Improving a minibinder against a DUF4145 protein, one side chain at a time

An arginine stands among glutamates on a helix of the target, a DUF4145 domain-containing protein from Pirellulaceae. Its side chain has a long hydrocarbon stem and a positively charged tip that can donate hydrogen bonds.

The target sequence is: MSVERIRQRFEQLANDAMPIRGSKNLVRGGQMFADRNVVDSALLTKWQTSVETLLASVFGESSPTTVRFGVECKRSHFEDFERQEAVLLSAKEQFEGGFLFDVRNLVHASVFSDELEQAEHFLESNYKVPAAVIAGTVLETTLRELCEQHPETTVGKADTMISDIAKQGMVNKMMVDQLRAWMKIRNSAAHGKPDEFAESDVARMIQGIRDFVTWHMT

The starting design, a helical minibinder of 89 residues, is: MTELERLEARAAELQAQRSQLVSRLAAVLARLERQVREDPDAGVGGYSAEAEALIERIDDIEDALSTVMRQRAENKQDQQLARVAEALQ

Modelled complex:
Amino acid sequence: MSVERIRQRFEQLANDAMPIRGSKNLVRGGQMFADRNVVDSALLTKWQTSVETLLASVFGESSPTTVRFGVECKRSHFEDFERQEAVLLSAKEQFEGGFLFDVRNLVHASVFSDELEQAEHFLESNYKVPAAVIAGTVLETTLRELCEQHPETTVGKADTMISDIAKQGMVNKMMVDQLRAWMKIRNSAAHGKPDEFAESDVARMIQGIRDFVTWHMT
Amino acid sequence: MTELERLEARAAELQAQRSQLVSRLAAVLARLERQVREDPDAGVGGYSAEAEALIERIDDIEDALSTVMRQRAENKQDQQLARVAEALQ
Repeated sequence: MSVERIRQRFEQLANDAMPIRGSKNLVRGGQMFADRNVVDSALLTKWQTSVETLLASVFGESSPTTVRFGVECKRSHFEDFERQEAVLLSAKEQFEGGFLFDVRNLVHASVFSDELEQAEHFLESNYKVPAAVIAGTVLETTLRELCEQHPETTVGKADTMISDIAKQGMVNKMMVDQLRAWMKIRNSAAHGKPDEFAESDVARMIQGIRDFVTWHMT
Repeated sequence: MTELERLEARAAELQAQRSQLVSRLAAVLARLERQVREDPDAGVGGYSAEAEALIERIDDIEDALSTVMRQRAENKQDQQLARVAEALQ
């Protein structure tokens, strides 16, 4: 099921709760029991089945969200329905927040893969300077995206972003040194200092940045 | 259109412009590297000036991106605080 179809299913099922809510009516308990509000049992059963199926398919049968909804599926009492509706709305918010993040990361990783392939092509044609510039630009964009996703870091210049990422424990000291070395190669290439690095340095840079992007953006 | 949607559209536009300039810079640098390789005594001033101009434009776009991304992060935080405030009413 596509992301858009999942989003549409959440909207549909949230809207389908309205006729159920509108079916609220008082049932007298008679001699032995308290009066209680109930909802239309046929509408409720259809809705519950559809919601359980959606939650299991999106979050898994064993997820806290799916399990919580199932615990509330007992009777046609209005209060049970209200708790179930709250679980559905909470799940919708979790899906929208989490899935939007995942889709954005996948789009960015695809764009970076194409640019890194271009850098490899330049390097294979003996053009280490443009290869280093493209690869270093991919790294800097990756650092910006990481900083935007982590509130204790600040999007800015590469050196500052690397320091912020290190302070948050997102990379170890060996990776910090590597990130700074790659940015130095990019800067040397962009400012016409090709003698400061070799083709083999750029080959390792491209592969290392590919690994870094894959680890942090997938 | 919400402010968040406007900021997201602006960030996407700036990212596209940056990608175009990076591709152009790579092409210029490849021509420069080839020219130096084929005639090491020839001047490269015209190509070097074009590369420097592209780098400056890329830097300007990256500064604008940093500003928009910071504004986007602040807008998301403000929306979160508003949701908490509504839940407390």

All structures and binding outcomes here are computed, and none has been checked by experiment. Each trial makes a substitution in the parent, meaning the best design so far, and is judged against it. The starting design has no reliably modelled position on the target.

Trial 1, A26V in the binder's first helix, is predicted to be harmful. Valine replaces a methyl group with a branched hydrophobic side chain, but neither version docks convincingly, so no contact can explain the result.

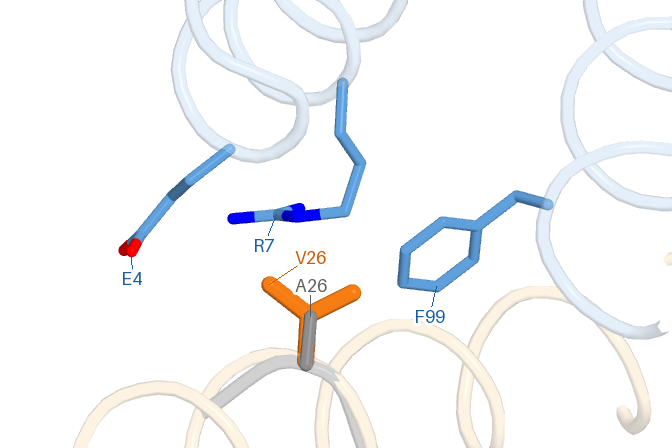
A26V near target Glu4, Arg7 and Phe99, with the old side chain in gray, the new one in orange and target residues in blue. Dashes in these pictures mark polar contacts in a single prediction; a bond that most other predictions lack is treated as absent in the text.

In trial 2, E33D on the same helix is also predicted to be harmful. Aspartate keeps the negative charge on a shorter arm, and the binder's placement remains uncertain.

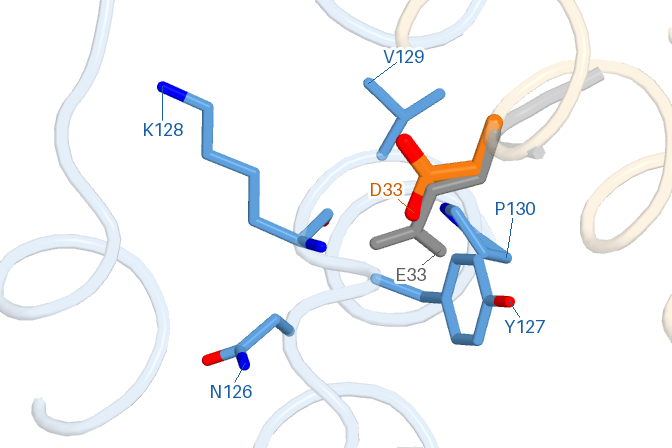
E33D with target Asn126, Tyr127, Lys128, Val129 and Pro130.

Trial 3 makes A26Y, with a harmful predicted effect. Tyrosine offers a broad ring and a hydroxyl, yet the added surface brings no trustworthy arrangement of the two proteins.

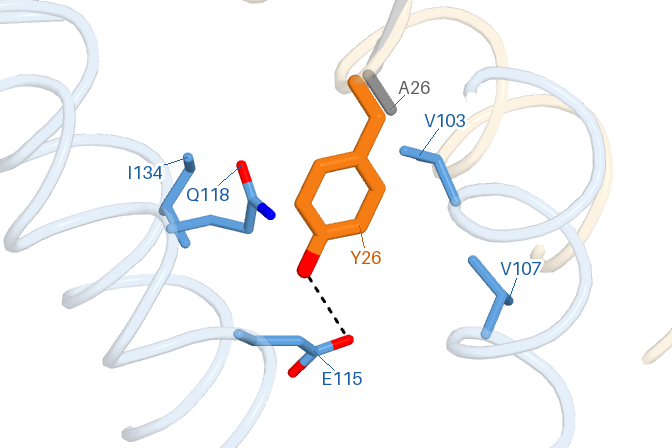
A26Y with target Val103, Val107, Glu115, Gln118 and Ile134.

R37S, in trial 4, is predicted to be harmful. A long, positive side chain on the first helix becomes a small, neutral one, with no dependable contacts to compare before or after.

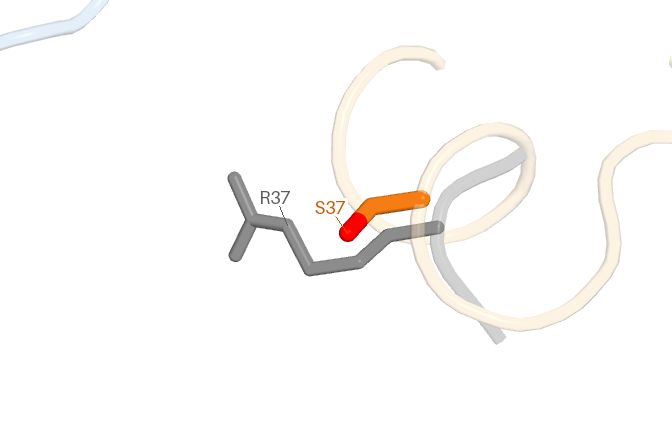
R37S, with no target residue near enough to draw.

For E33M in trial 5, the prediction is again harmful. Exchanging the charge for a flexible hydrophobic chain leaves the docking unresolved, just as shortening it did.

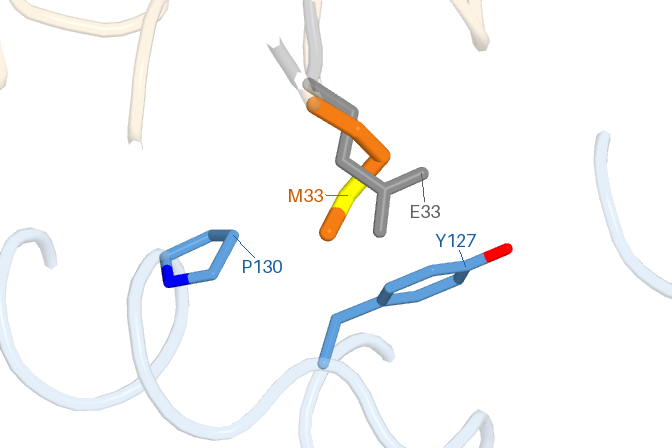
E33M with target Tyr127 and Pro130.

Trial 6, A26S, is predicted to be harmful as well. Serine is close to alanine in size but polar, and the binder still finds no definite site.

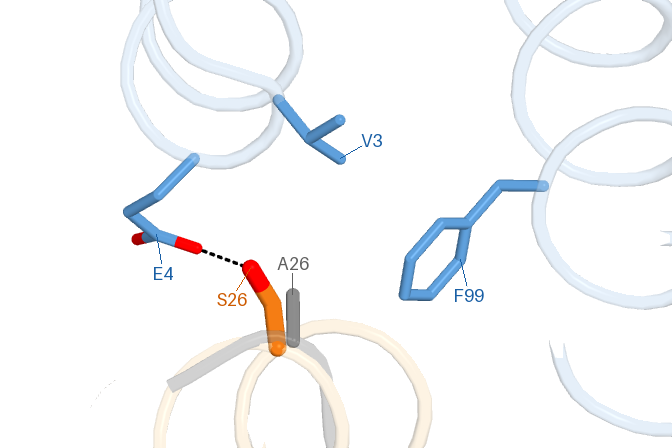
A26S with target Val3, Glu4 and Phe99.

Trial 7 introduces L25E, a substitution predicted to be harmful. A charge in place of leucine might disturb packing between the binder's helices, though without a credible complex this is conjecture.

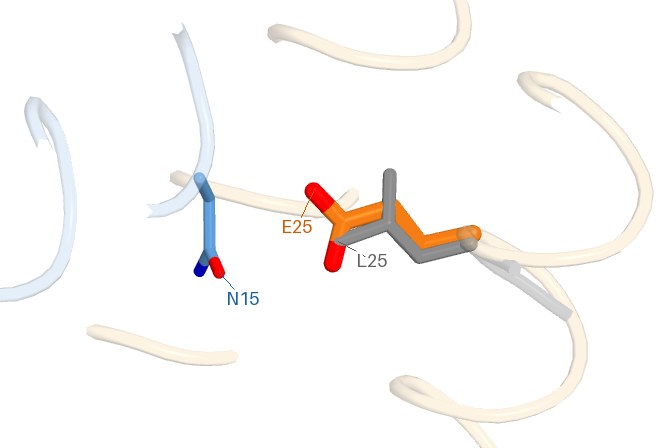
L25E with target Asn15.

In trial 8, A26I is predicted to be harmful, and the placement stays uncertain. Valine, tyrosine, serine and isoleucine all favor helices less than alanine does, which may contribute. The starting design is still the parent.

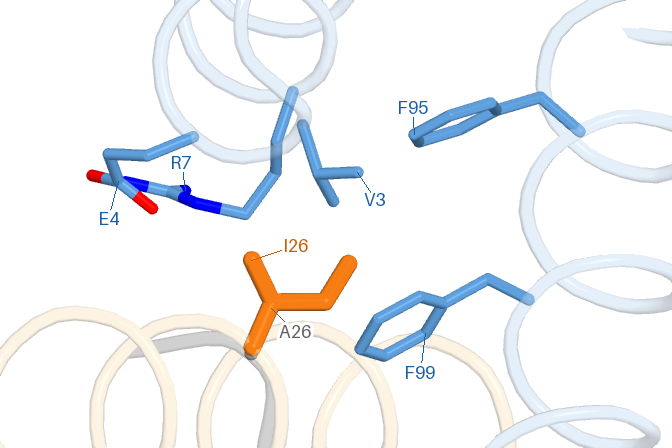
A26I with target Val3, Glu4, Arg7, Phe95 and Phe99.

Trial 9, S66N in the second helix, is predicted to be very helpful. With Ser66 there was no reliable interface, whereas Asn66 hydrogen bonds to target Arg144, the arginine among the glutamates, and rests against Val155 and Gly156 in a target loop. Asparagine reaches farther than serine, and its amide oxygen is a good acceptor for arginine, so it plausibly anchors the binder where helix and loop lie together. S66N is carried forward.

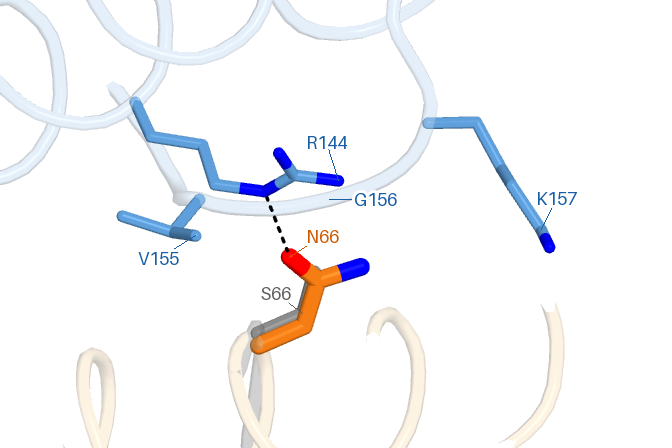
S66N with target Arg144, Val155, Gly156 and Lys157.

Trial 10 adds A51R, which is predicted to be helpful. Ala51, on the second helix, has no consistent partner on the target, while the longer Arg51 lies against target His191. The first helix gains too: binder Arg18 forms a salt bridge with target Glu140, and binder Leu29 meets target Pro130. The extra reach may settle the whole binder more closely, so it pays to look beyond the substituted residue. The parent now carries S66N and A51R.

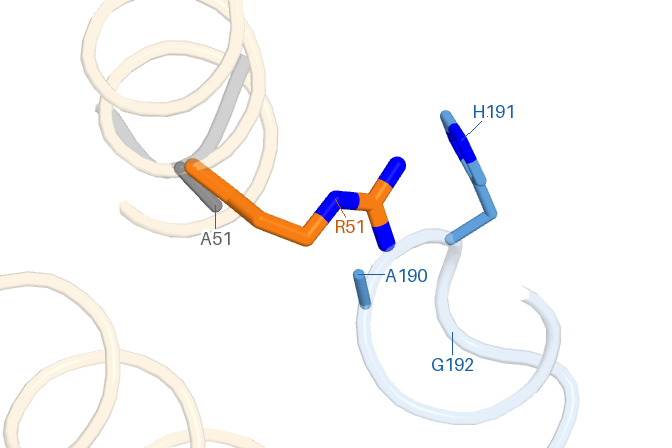
A51R with target Ala190, His191 and Gly192.

R51I, in trial 11, is predicted to be severely harmful. Isoleucine loses the contact with target His191, finds no lasting replacement, and the binder docks differently. Since neither alanine nor isoleucine engages the histidine, arginine's length or its flat, charged tip probably matters more here than hydrophobicity. Arg51 stays.

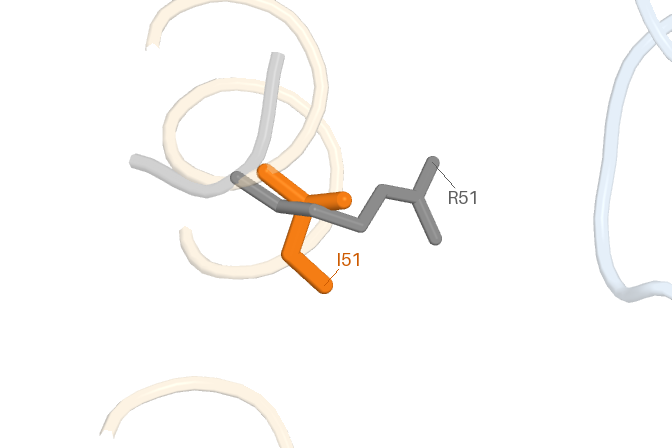
R51I, with no target residue near enough to draw.

Trial 12 makes I61V and is predicted to be harmless, with no real gain either. Neither side chain at this second-helix position keeps in contact with the target, which may be why trimming a carbon matters so little. The parent retains Ile61.

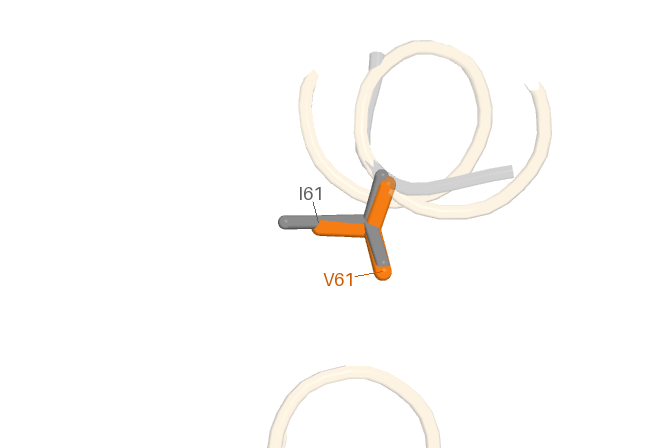
I61V, with no target residue near enough to draw.

In trial 13, V22L on the first helix is predicted to be harmful. Both valine and leucine sit against target Thr137, but the salt bridge from binder Arg18 to target Glu140 disappears. The longer leucine may nudge the helix enough to break that pair a turn away, showing how a conservative substitution can keep its own contact at a neighbor's expense. Val22 is kept.

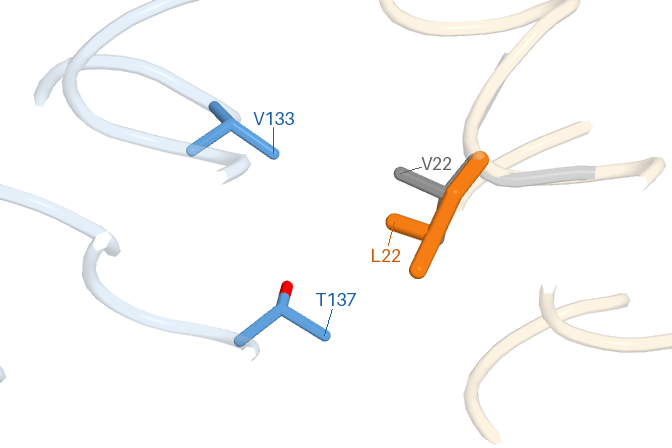
V22L with target Val133 and Thr137.

Trial 14 repeats A26V, and on this parent it is predicted to be harmless. Alanine and valine both nestle against target Phe122 and Ile134, so this hydrophobic patch seems to accept the extra bulk without rewarding it. The same substitution was harmful in trial 1, a reminder that an outcome depends on the design in which it is tested. Ala26 remains.

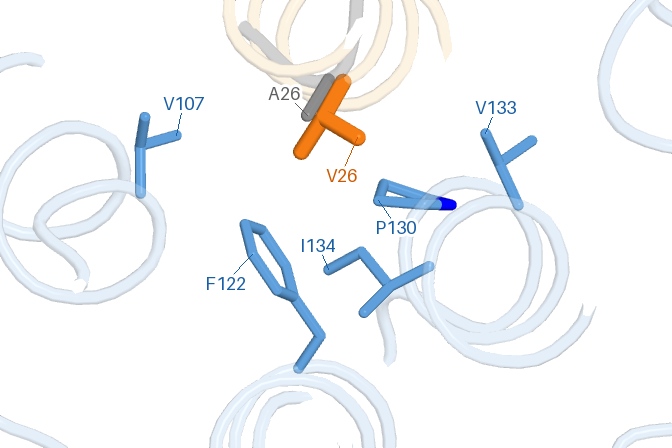
A26V with target Val107, Phe122, Pro130, Val133 and Ile134.

Trial 15 revisits R37S, now predicted to be harmless, unlike in trial 4. Arg37 hydrogen bonds to the backbone of target Asn126, and serine has no persistent target contact. That bond apparently adds little, perhaps because water can satisfy the loop backbone about as well. With nothing gained, the parent keeps Arg37.

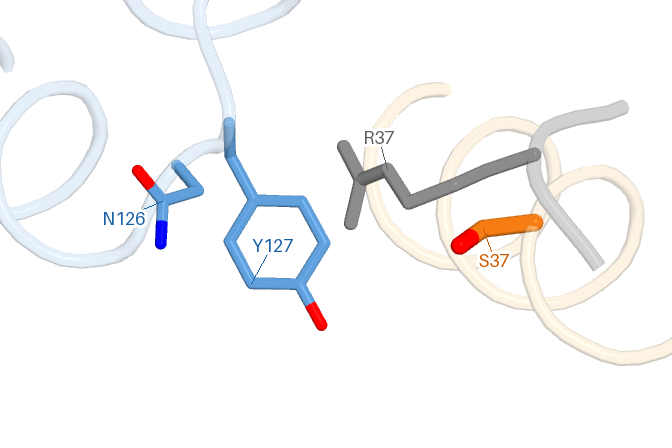
R37S with target Asn126 and Tyr127.

The best design overall combines S66N and A51R. Its interface is modelled with confidence and is predicted to be far better than that of the start.

Its sequence is: MTELERLEARAAELQAQRSQLVSRLAAVLARLERQVREDPDAGVGGYSAEREALIERIDDIEDALNTVMRQRAENKQDQQLARVAEALQ

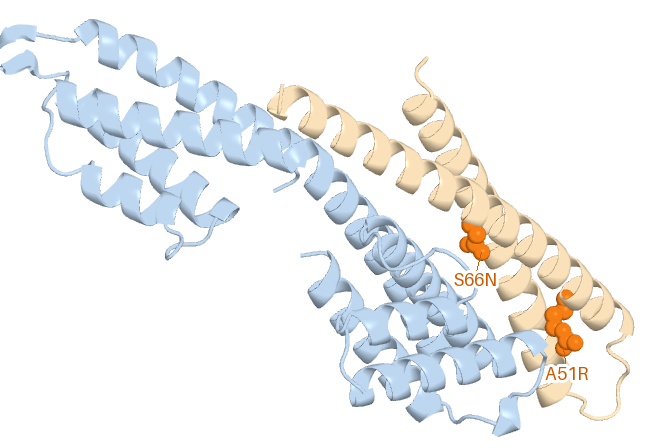
The whole final complex, with the target in pale blue, the binder in pale orange and the side chains from A51R and S66N as orange spheres.

The predictions favor a binder that lays two helices across this target. The clearest evidence is on the second helix: asparagine at 66, hydrogen bonding to target Arg144 beside Val155 and Gly156, and a long arginine at 51, reaching target His191. Around them, binder Glu62, Asp63 and Arg72 form salt bridges with target Arg144, Lys157 and Glu148 respectively, while binder Ile55 and Met69 add packing. These supporting positions were not varied, so their importance is inferred from the model alone.

On the first helix, the predictions favor compact hydrophobic residues: valine at 22 against target Thr137, and alanine or valine at 26 against target Phe122 and Ile134. Binder Leu29 covers target Val129, Pro130 and Val133, binder Glu33 hydrogen bonds to the nearby target backbone, and binder Arg18 pairs with target Glu140. Once this interface is in place, serine at 37 or valine at 61 is tolerated. The choices to avoid are serine at 66, alanine or isoleucine at 51, and leucine at 22, each of which is expected to weaken binding.